Q: How does a binder grip a site where oily methionine and valine side chains lie among small polar groups and charges, mostly on loops? It has to cover the greasy parts without leaving the polar ones unpartnered. The target here is an EfeO-type cupredoxin-like domain-containing protein from Alphaproteobacteria, and the design is a helical minibinder of 71 residues.

Target sequence: MEDRPVKTLASMLALTATLVTAQGAMAQAAEPTVVMSSMSYGKIPSGLKVGDTVTWINRDSVPHTVTARDHSFDLRVAPGQTVKMPLRKAGVFPFFCTYHTMMRGTLTVAPQ

Starting binder: QNVEDMSEEEFEEYREWILNVLKTGDEEAFRKRVNKMDPEERRFVVEFYLLLRMDMLYKQAQKKKKKKKKQ

Structure prediction before any mutation:
């Protein structure tokens, strides 16, 4: 009885623990987030790809929208609201606020 | 200044300038510059100033409410 499955299970558990630790470290990474403040979208996240979700936070006292010029997305974000937007299409998307039309930005979304 | 033709860079310059006026309270410098503007640019700038001022006051009032809750 020379081959014991216990040694094989211990090796698999050590590999699993390593994978969990690596996944936990990746889970601490910042999510792509846009904070709307003082009538500005601020810094637009880079490195976006299809399948990502962008979090929009409105810290202003007035509503804002995130409206693509090609109409591919149109979000209304009320004062203090947080809205999550999945990215479903690759491309370059100029967008603006319909309430404050000089408030503008561009999302660049790579393929998956 | 035609608001529809304004670049993102020009908008950000107005925004940063107005935020600095609100921080320092230098209303005389604001009025002096605004009085030299074309009527269309002046209307945009005055409206933008009022929006940013109201938002600043709202945020300050919310901070005061948070302080009272912690007492």
């Amino acid at each position: 009885m020379e081959d014991r499955p216990v040694k094989t299970l211990a090796s698999m558990l050590a590999l699993t623990a390593t994978l969990v630790t690596a996944q936990g470290a990746m889970a601490q990474a910042a999510e792509p987030t846009v904070v709307m403040s003082s009538m500005s979208y601020g810094k637009i996240p880079s490195g976006l790809k299809v399948g990502d979700t962008v979090t929009w936070i409105n810290r202003d006292s007035v509503p804002h929208t995130v409206t693509a010029r090609d109409h591919s997305f149109d979000l209304r974000v009320a004062p203090g609201q947080t809205v999550k937007m999945p990215l479903r299409k690759a491309g370059v998307f100029p967008f603006f606020c319909t309430y404050h039309t000089m408030m503008r930005g561009t999302l660049t979304v790579a393929p998956q | 200044q035609n608001v529809e033709d304004m670049s993102e860079e020009e908008f950000e310059e107005y925004r940063e300038w107005i935020l600095n006026v609100l921080k320092t309270g230098d209303e005389e410098a604001f009025r002096k510059r605004v009085n030299k503007m074309d009527p269309e640019e002046r209307r945009f700038v005055v409206e933008f100033y009022l929006l940013l001022r109201m938002d600043m006051l709202y945020k300050q009032a919310q901070k005061k409410k948070k302080k009272k809750k912690k007492q």

A: Every structure and binding change here is computed by a model that predicts and rates each variant's interface, so nothing is measured. Each round is compared with the baseline, the best design so far.

Q: The first round is V3I/F48Q/D55A. Binder V3 rests on target M102, binder F48 on target M39, and binder D55 hydrogen-bonds to target S61 while sitting near the like-charged D60. Is the variant likely to gain or lose affinity?

A: Likely to lose it, and the model finds no reliable placement for it. Alanine removes the charge clash but also the hydrogen-bonding side chain, and glutamine puts a polar group against methionine. Either could contribute.

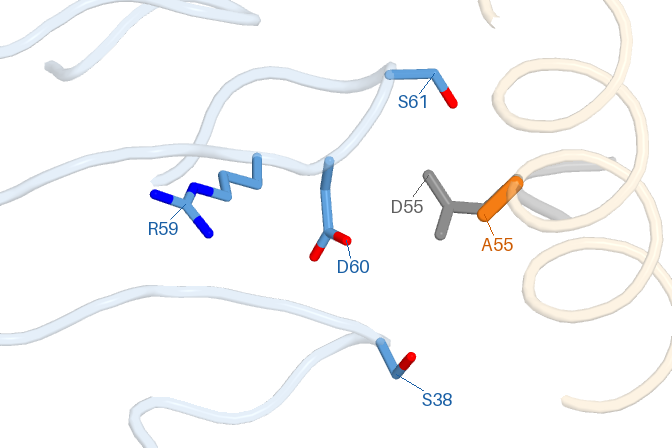
D55A near target S38, R59, D60 and S61, with the variant laid onto the earlier design's pose, the old side chain gray, the new one orange and target residues blue. Each close-up shows one of several predicted models, with close polar atoms joined by dashes; the discussion ignores those that don't recur across predictions.

Q: Binder L19, in the first helix, lies against target S38. Does L19R impair predicted binding?

A: Yes, it is impaired, and the docking becomes uncertain. A long, charged side chain probably fits this spot less well than compact leucine.

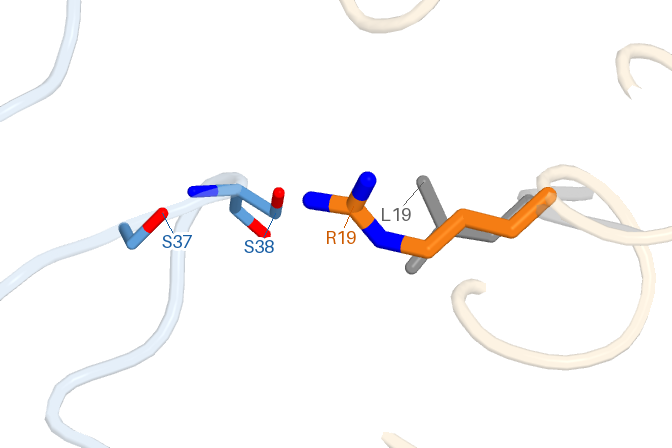
L19R beside target S37 and S38, with the variant laid onto the earlier design's pose.

Q: Next is E4N/R15E/D55G. Binder E4 grazes target M102 and R104. Binder R15 lies along target S38 and S40, hydrogen-bonding to the S38 backbone, and binder D55 bonds to target S61. Is this variant predicted to bind less or more avidly?

A: Less avidly, with no dependable pose. Glutamate cannot donate hydrogen bonds as arginine does, and glycine has no side chain to offer S61, so both helices may lose an anchor.

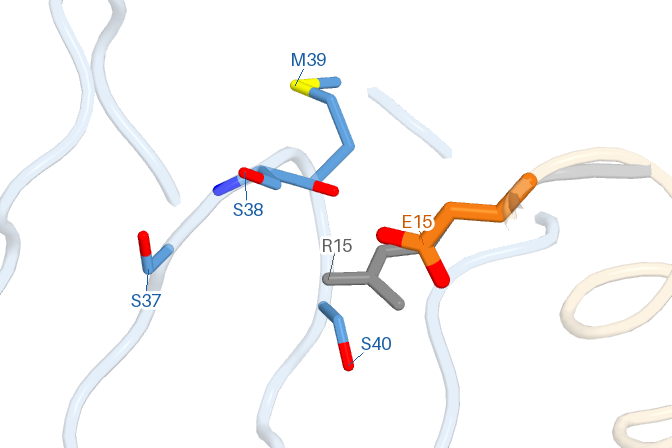
R15E near target S37 to S40, with the variant laid onto the earlier design's pose.

Q: Binder E16, in the first helix, has no persistent contact with the target. Is E16Q a stronger predicted binder than the baseline?

A: Yes, far stronger, and it becomes the baseline. Q16 makes no persistent contact either. Elsewhere, binder F11 gains target R104, binder F44 gains target M102, and binder R15 adds a hydrogen bond to the target M39 backbone, while binder L19 leaves target S38. Removing the charge may let the helix settle differently, but no direct contact explains the gain.

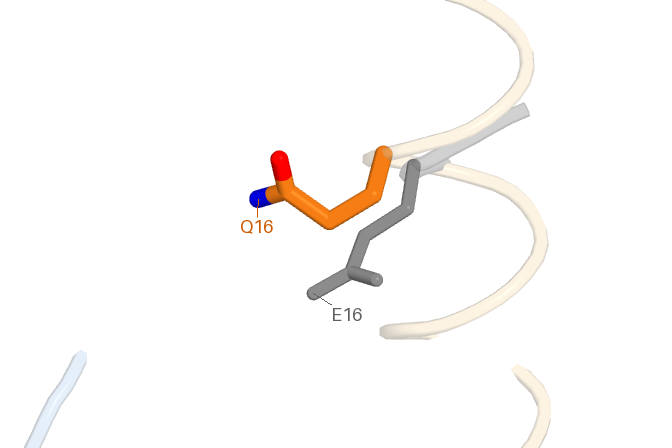
E16Q, with no target residue close enough to be drawn.

Q: Now E4A/R15K/D55E. Binder E4 brushes target R104, binder R15 bonds to the backbone of target S38, M39 and M102, and binder D55 holds target S61. Which better describes the variant in the model, stronger or weaker?

A: Much weaker, with no trustworthy placement. The charges at 15 and 55 are preserved, but lysine lacks arginine's broad fan of donors and glutamate reaches farther than aspartate. Geometry may matter as well as charge.

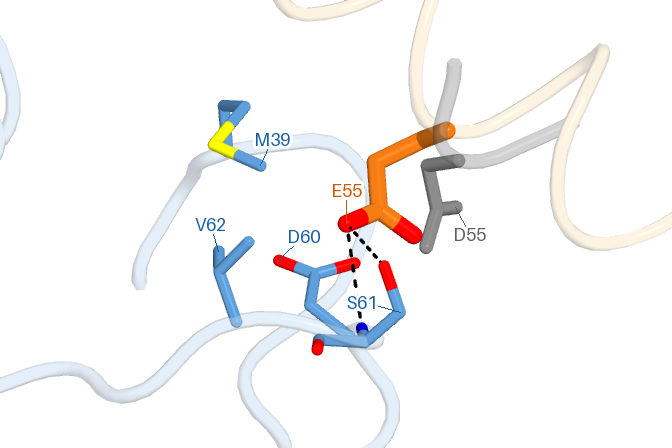
D55E near target M39, D60, S61 and V62.

Q: Binder E4, in the N-terminal loop, only skims target R104. What verdict do the predictions give E4W?

A: Strongly unfavourable. W4 does settle on target M102 and forms a backbone hydrogen bond to target R104. However, binder F11 loses R104, and binder R15 loses its packing against target S38 and its bond to the M39 backbone. The bulky ring seems to win local contacts by displacing the first helix.

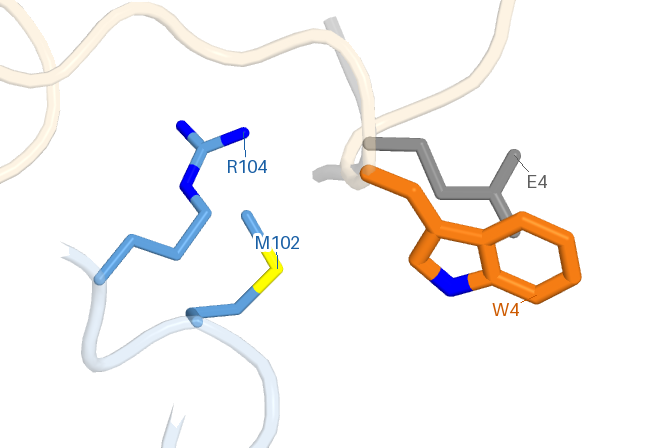
E4W beside target M102 and R104.

Q: In N35A/L51G, binder N35 in the second helix has no lasting target contact, while binder L51 in the third touches target M39, H100 and M102. Is affinity likely to rise or fall?

A: Likely to fall sharply, and the pose is unresolved. Glycine removes the whole nonpolar side chain and can loosen a helix, though N35A may also affect the fold.

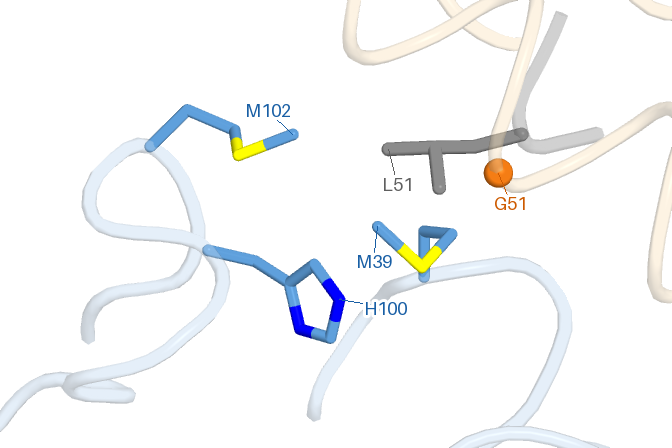
L51G near target M39, H100 and M102.

Q: E4K/E12S/R15K changes binder E4 and E12, which lightly touch target R104 and S40 respectively, and binder R15, with its bonds to the target backbone. Does it impair modelled binding?

A: Yes, severely, leaving no credible docking. Lysine at 15 again may fail to replace arginine's bonds, and K4 could repel target R104. Neither is tested alone.

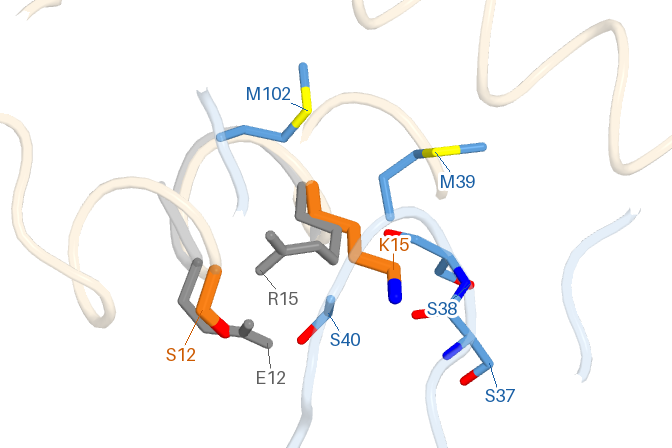
R15K and E12S near target S37 to S40 and M102, with the variant laid onto the earlier design's pose.

Q: Take E8R/F11W/K59L. Binder E8 grazes target R104 and G105, binder F11 lies on target M102 and R104, and binder K59 bonds to the backbone of target R59. Should it bind less or more avidly?

A: Far less avidly in the prediction, which cannot place it with confidence. R8 brings positive charge toward R104, tryptophan may crowd M102, and leucine cannot make lysine's hydrogen bond. All are plausible costs.

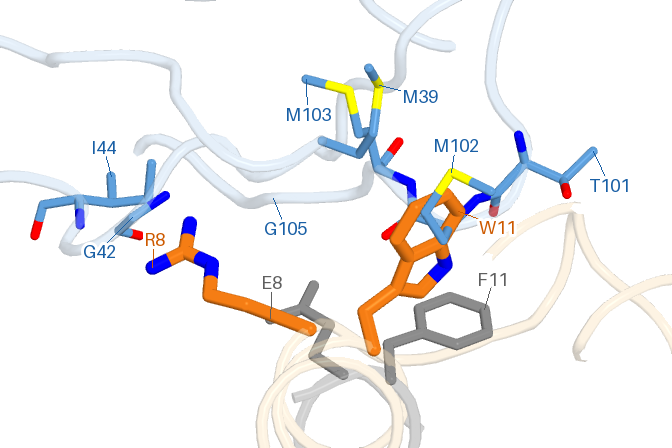
F11W and E8R near target M39, T101, M102, M103 and G105, with the variant laid onto the earlier design's pose.

Q: F48M/D55N/K59W falls in the third helix. Binder F48 covers target M39 and M102, D55 bonds to target S61, and K59 to the target R59 backbone. Is it predicted to be stronger than the baseline?

A: No, much weaker, and its position is uncertain. Asparagine should ease repulsion from target D60, but any benefit may be outweighed by losing the ring at 48 or the lysine at 59.

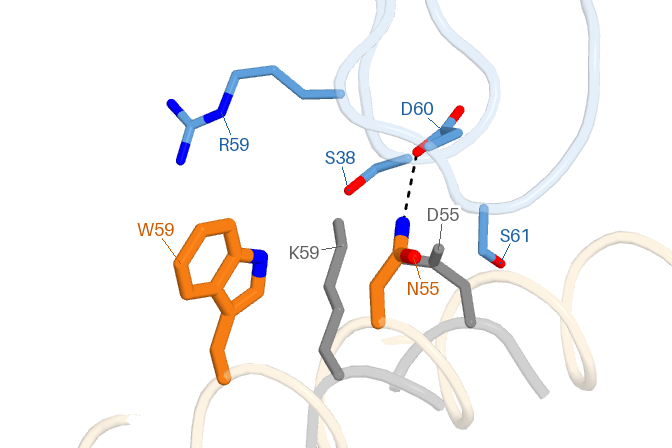
D55N and K59W near target S38, R59, D60 and S61.

Q: In L51A/Y58G, binder L51 contacts target M39, H100 and M102, and binder Y58 leans on target S61. Does the model make it stronger or weaker?

A: Stronger, and both substitutions enter the baseline. A51 keeps only M39, and G58 hardly reaches S61. Binder E47 gains packing and a hydrogen bond with target T101, and binder D55 closes on target D60, although binder F48 loses M39 and binder K59 loses its backbone bond. Less bulk may let the helix seat better. Unlike glycine at 51, alanine retains a methyl group and favors a helix.

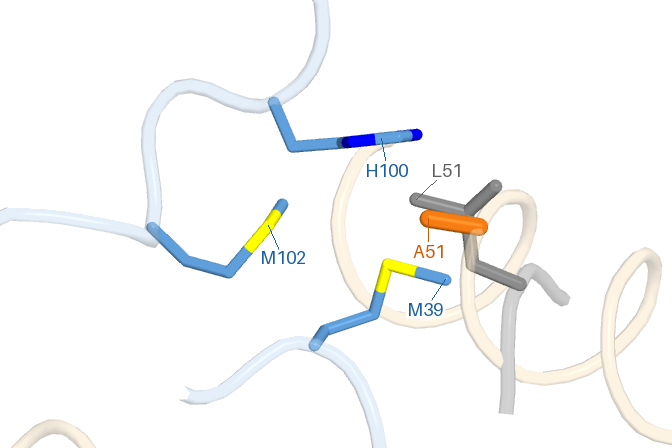
L51A beside target M39, H100 and M102.

Q: Next comes F11I/M54L/K68A. Binder F11 rests on target M102 and R104, binder M54 brushes target S61 and V62, and binder K68 has no regular target contact. What is the predicted verdict?

A: Favourable, so all three are carried forward. L54 fits against V62, I11 keeps only a light touch, and A68 stays clear. Binder E4 gains a backbone bond to R104 and binder K59 meets target D60, while binder E47 loses its packing on target T101. Leucine against valine is an attractive explanation, but the credit cannot be separated.

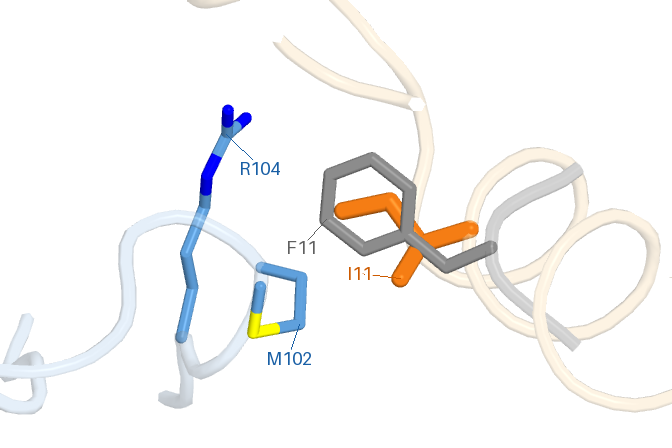
F11I beside target M102 and R104.

Q: Binder A51 sits against target M39. Is A51L likely to gain or lose affinity?

A: Likely to lose a great deal. Leucine reaches target H100 and M102 again, but binder L54 loses target V62. The larger side chain may prop the helix away from the target. This single substitution supports alanine here, and shows that extra contacts need not mean a better fit.

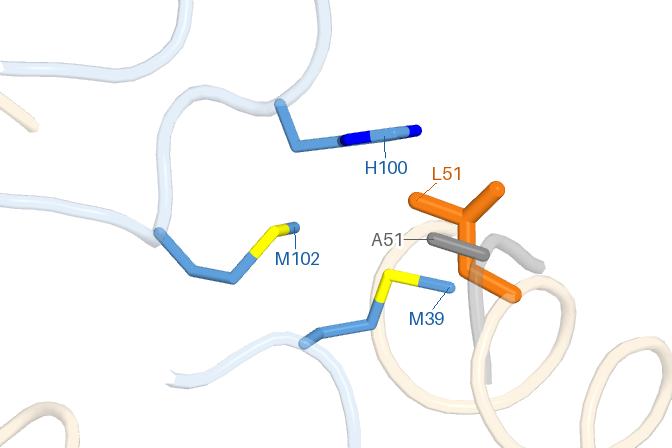
A51L beside target M39, H100 and M102.

Q: In V3Q/R15N, binder V3 makes a backbone hydrogen bond to target R104, and binder R15 now lies against target S40. Does the pair impair predicted binding?

A: Yes, greatly. Q3 keeps the backbone bond, and N15 bonds to the target S38 backbone but no longer covers S40. Arginine's reach may be missed, although glutamine at 3 could share the cost.

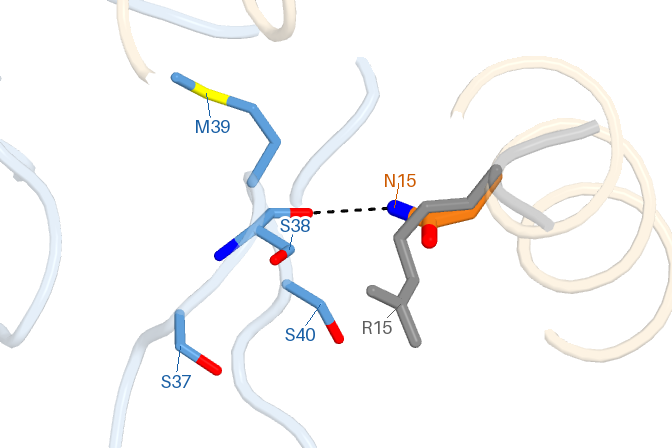
R15N near target S37 to S40.

Q: Consider L52Y/D55E/K59D. Binder L52 lies on target S38 and M39. Binder D55 touches target M39 and D60 and bonds to S61, and binder K59 forms a salt bridge with D60. Less or more avid, by prediction?

A: Much less avid, with no settled pose. D59 would replace attraction to D60 with repulsion, while the larger residues at 52 and 55 may disrupt a close fit.

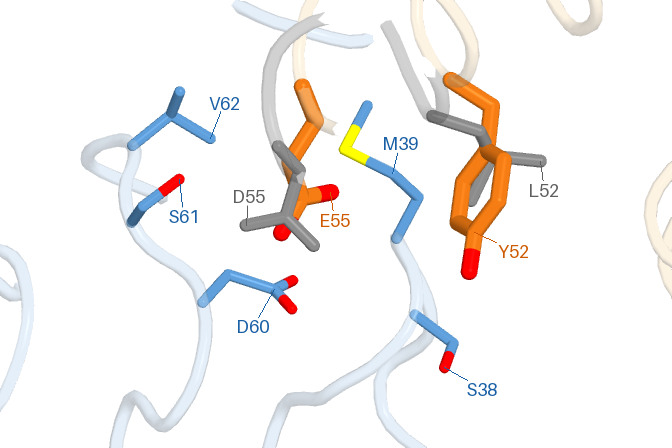
D55E and L52Y near target S38, M39, D60, S61 and V62.

Q: For F44I/E47K/L52F, binder F44 rests on target M102, binder E47 skims target T101 and M102, and binder L52 covers target S38 and M39. Is this a stronger modelled binder?

A: No, weaker. I44 and F52 keep their partners, but K47 loses touch. Binder Y14, F48 and D55 gain target M102, M39 and V62 respectively, while binder A51 and D55 lose M39. The ring at 52 may shift the packing around that methionine.

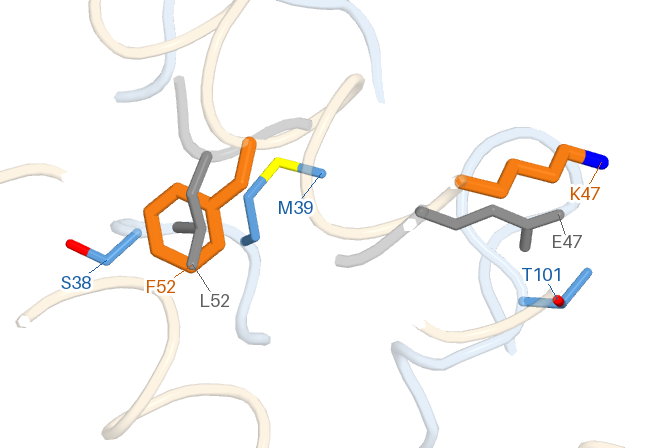
L52F and E47K near target S38, M39 and T101.

Q: F44Y/E47M again changes binder F44, on target M102, and binder E47, at the edge of target T101 and M102. Stronger or weaker in the prediction?

A: Weaker. Y44 still lies on M102, and M47 grazes M102 but not T101. Losing a polar partner for threonine may matter, but these small contact changes explain little.

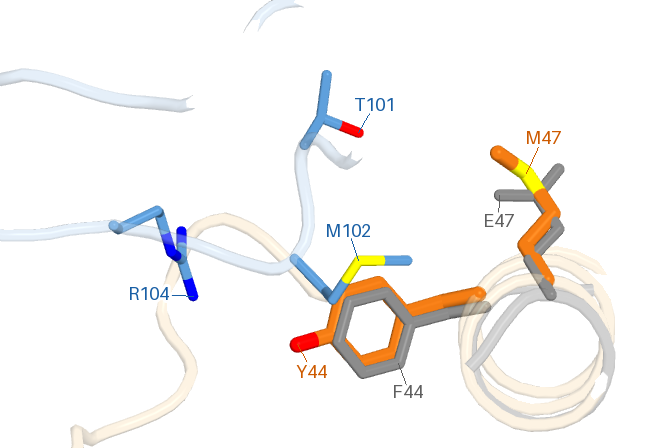
F44Y and E47M near target T101, M102 and R104.

Q: Which design comes out best overall?

A: The one carrying F11I/E16Q/L51A/M54L/Y58G/K68A. It has a confidently modelled interface and is predicted to bind far better than the start.

Final binder: QNVEDMSEEEIEEYRQWILNVLKTGDEEAFRKRVNKMDPEERRFVVEFYLALRLDMLGKQAQKKKKKAKKQ

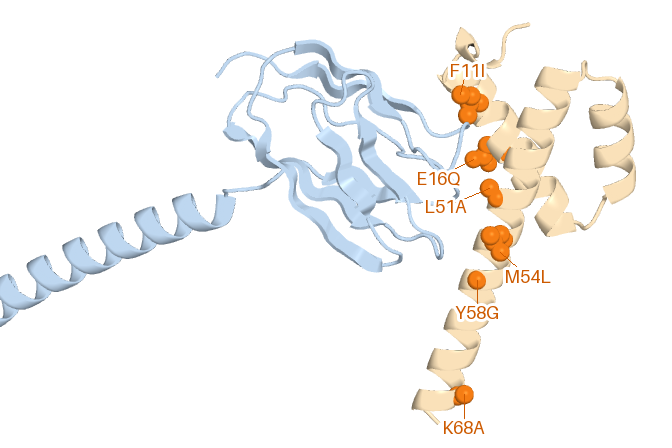
The whole final complex, with the target pale blue, the binder pale orange and side chains that differ from the start as orange spheres.

Q: What does this target want from a binder?

A: The predictions favor a closely fitted third helix with nonpolar side chains of the right size. Binder F44 and F48 cover target M102, binder A51 and L52 meet target M39, and binder L54 meets target V62. Beside them, binder D55 offers a short hydrogen-bonding side chain to target S61, and binder K59 a positive charge to target D60. Binder R15 reaches target S40, and the backbone of binder V3 and E4 bonds to target R104.

The clearest preferences, from single substitutions, are glutamine over glutamate at binder position 16, alanine over leucine at 51, and avoiding tryptophan at 4 or arginine at 19. The predictions also favor keeping R15, D55 and K59 and avoiding aromatic rings at 52, though those changes only appear in combinations. Added bulk that gains one contact at the expense of others is generally disfavored.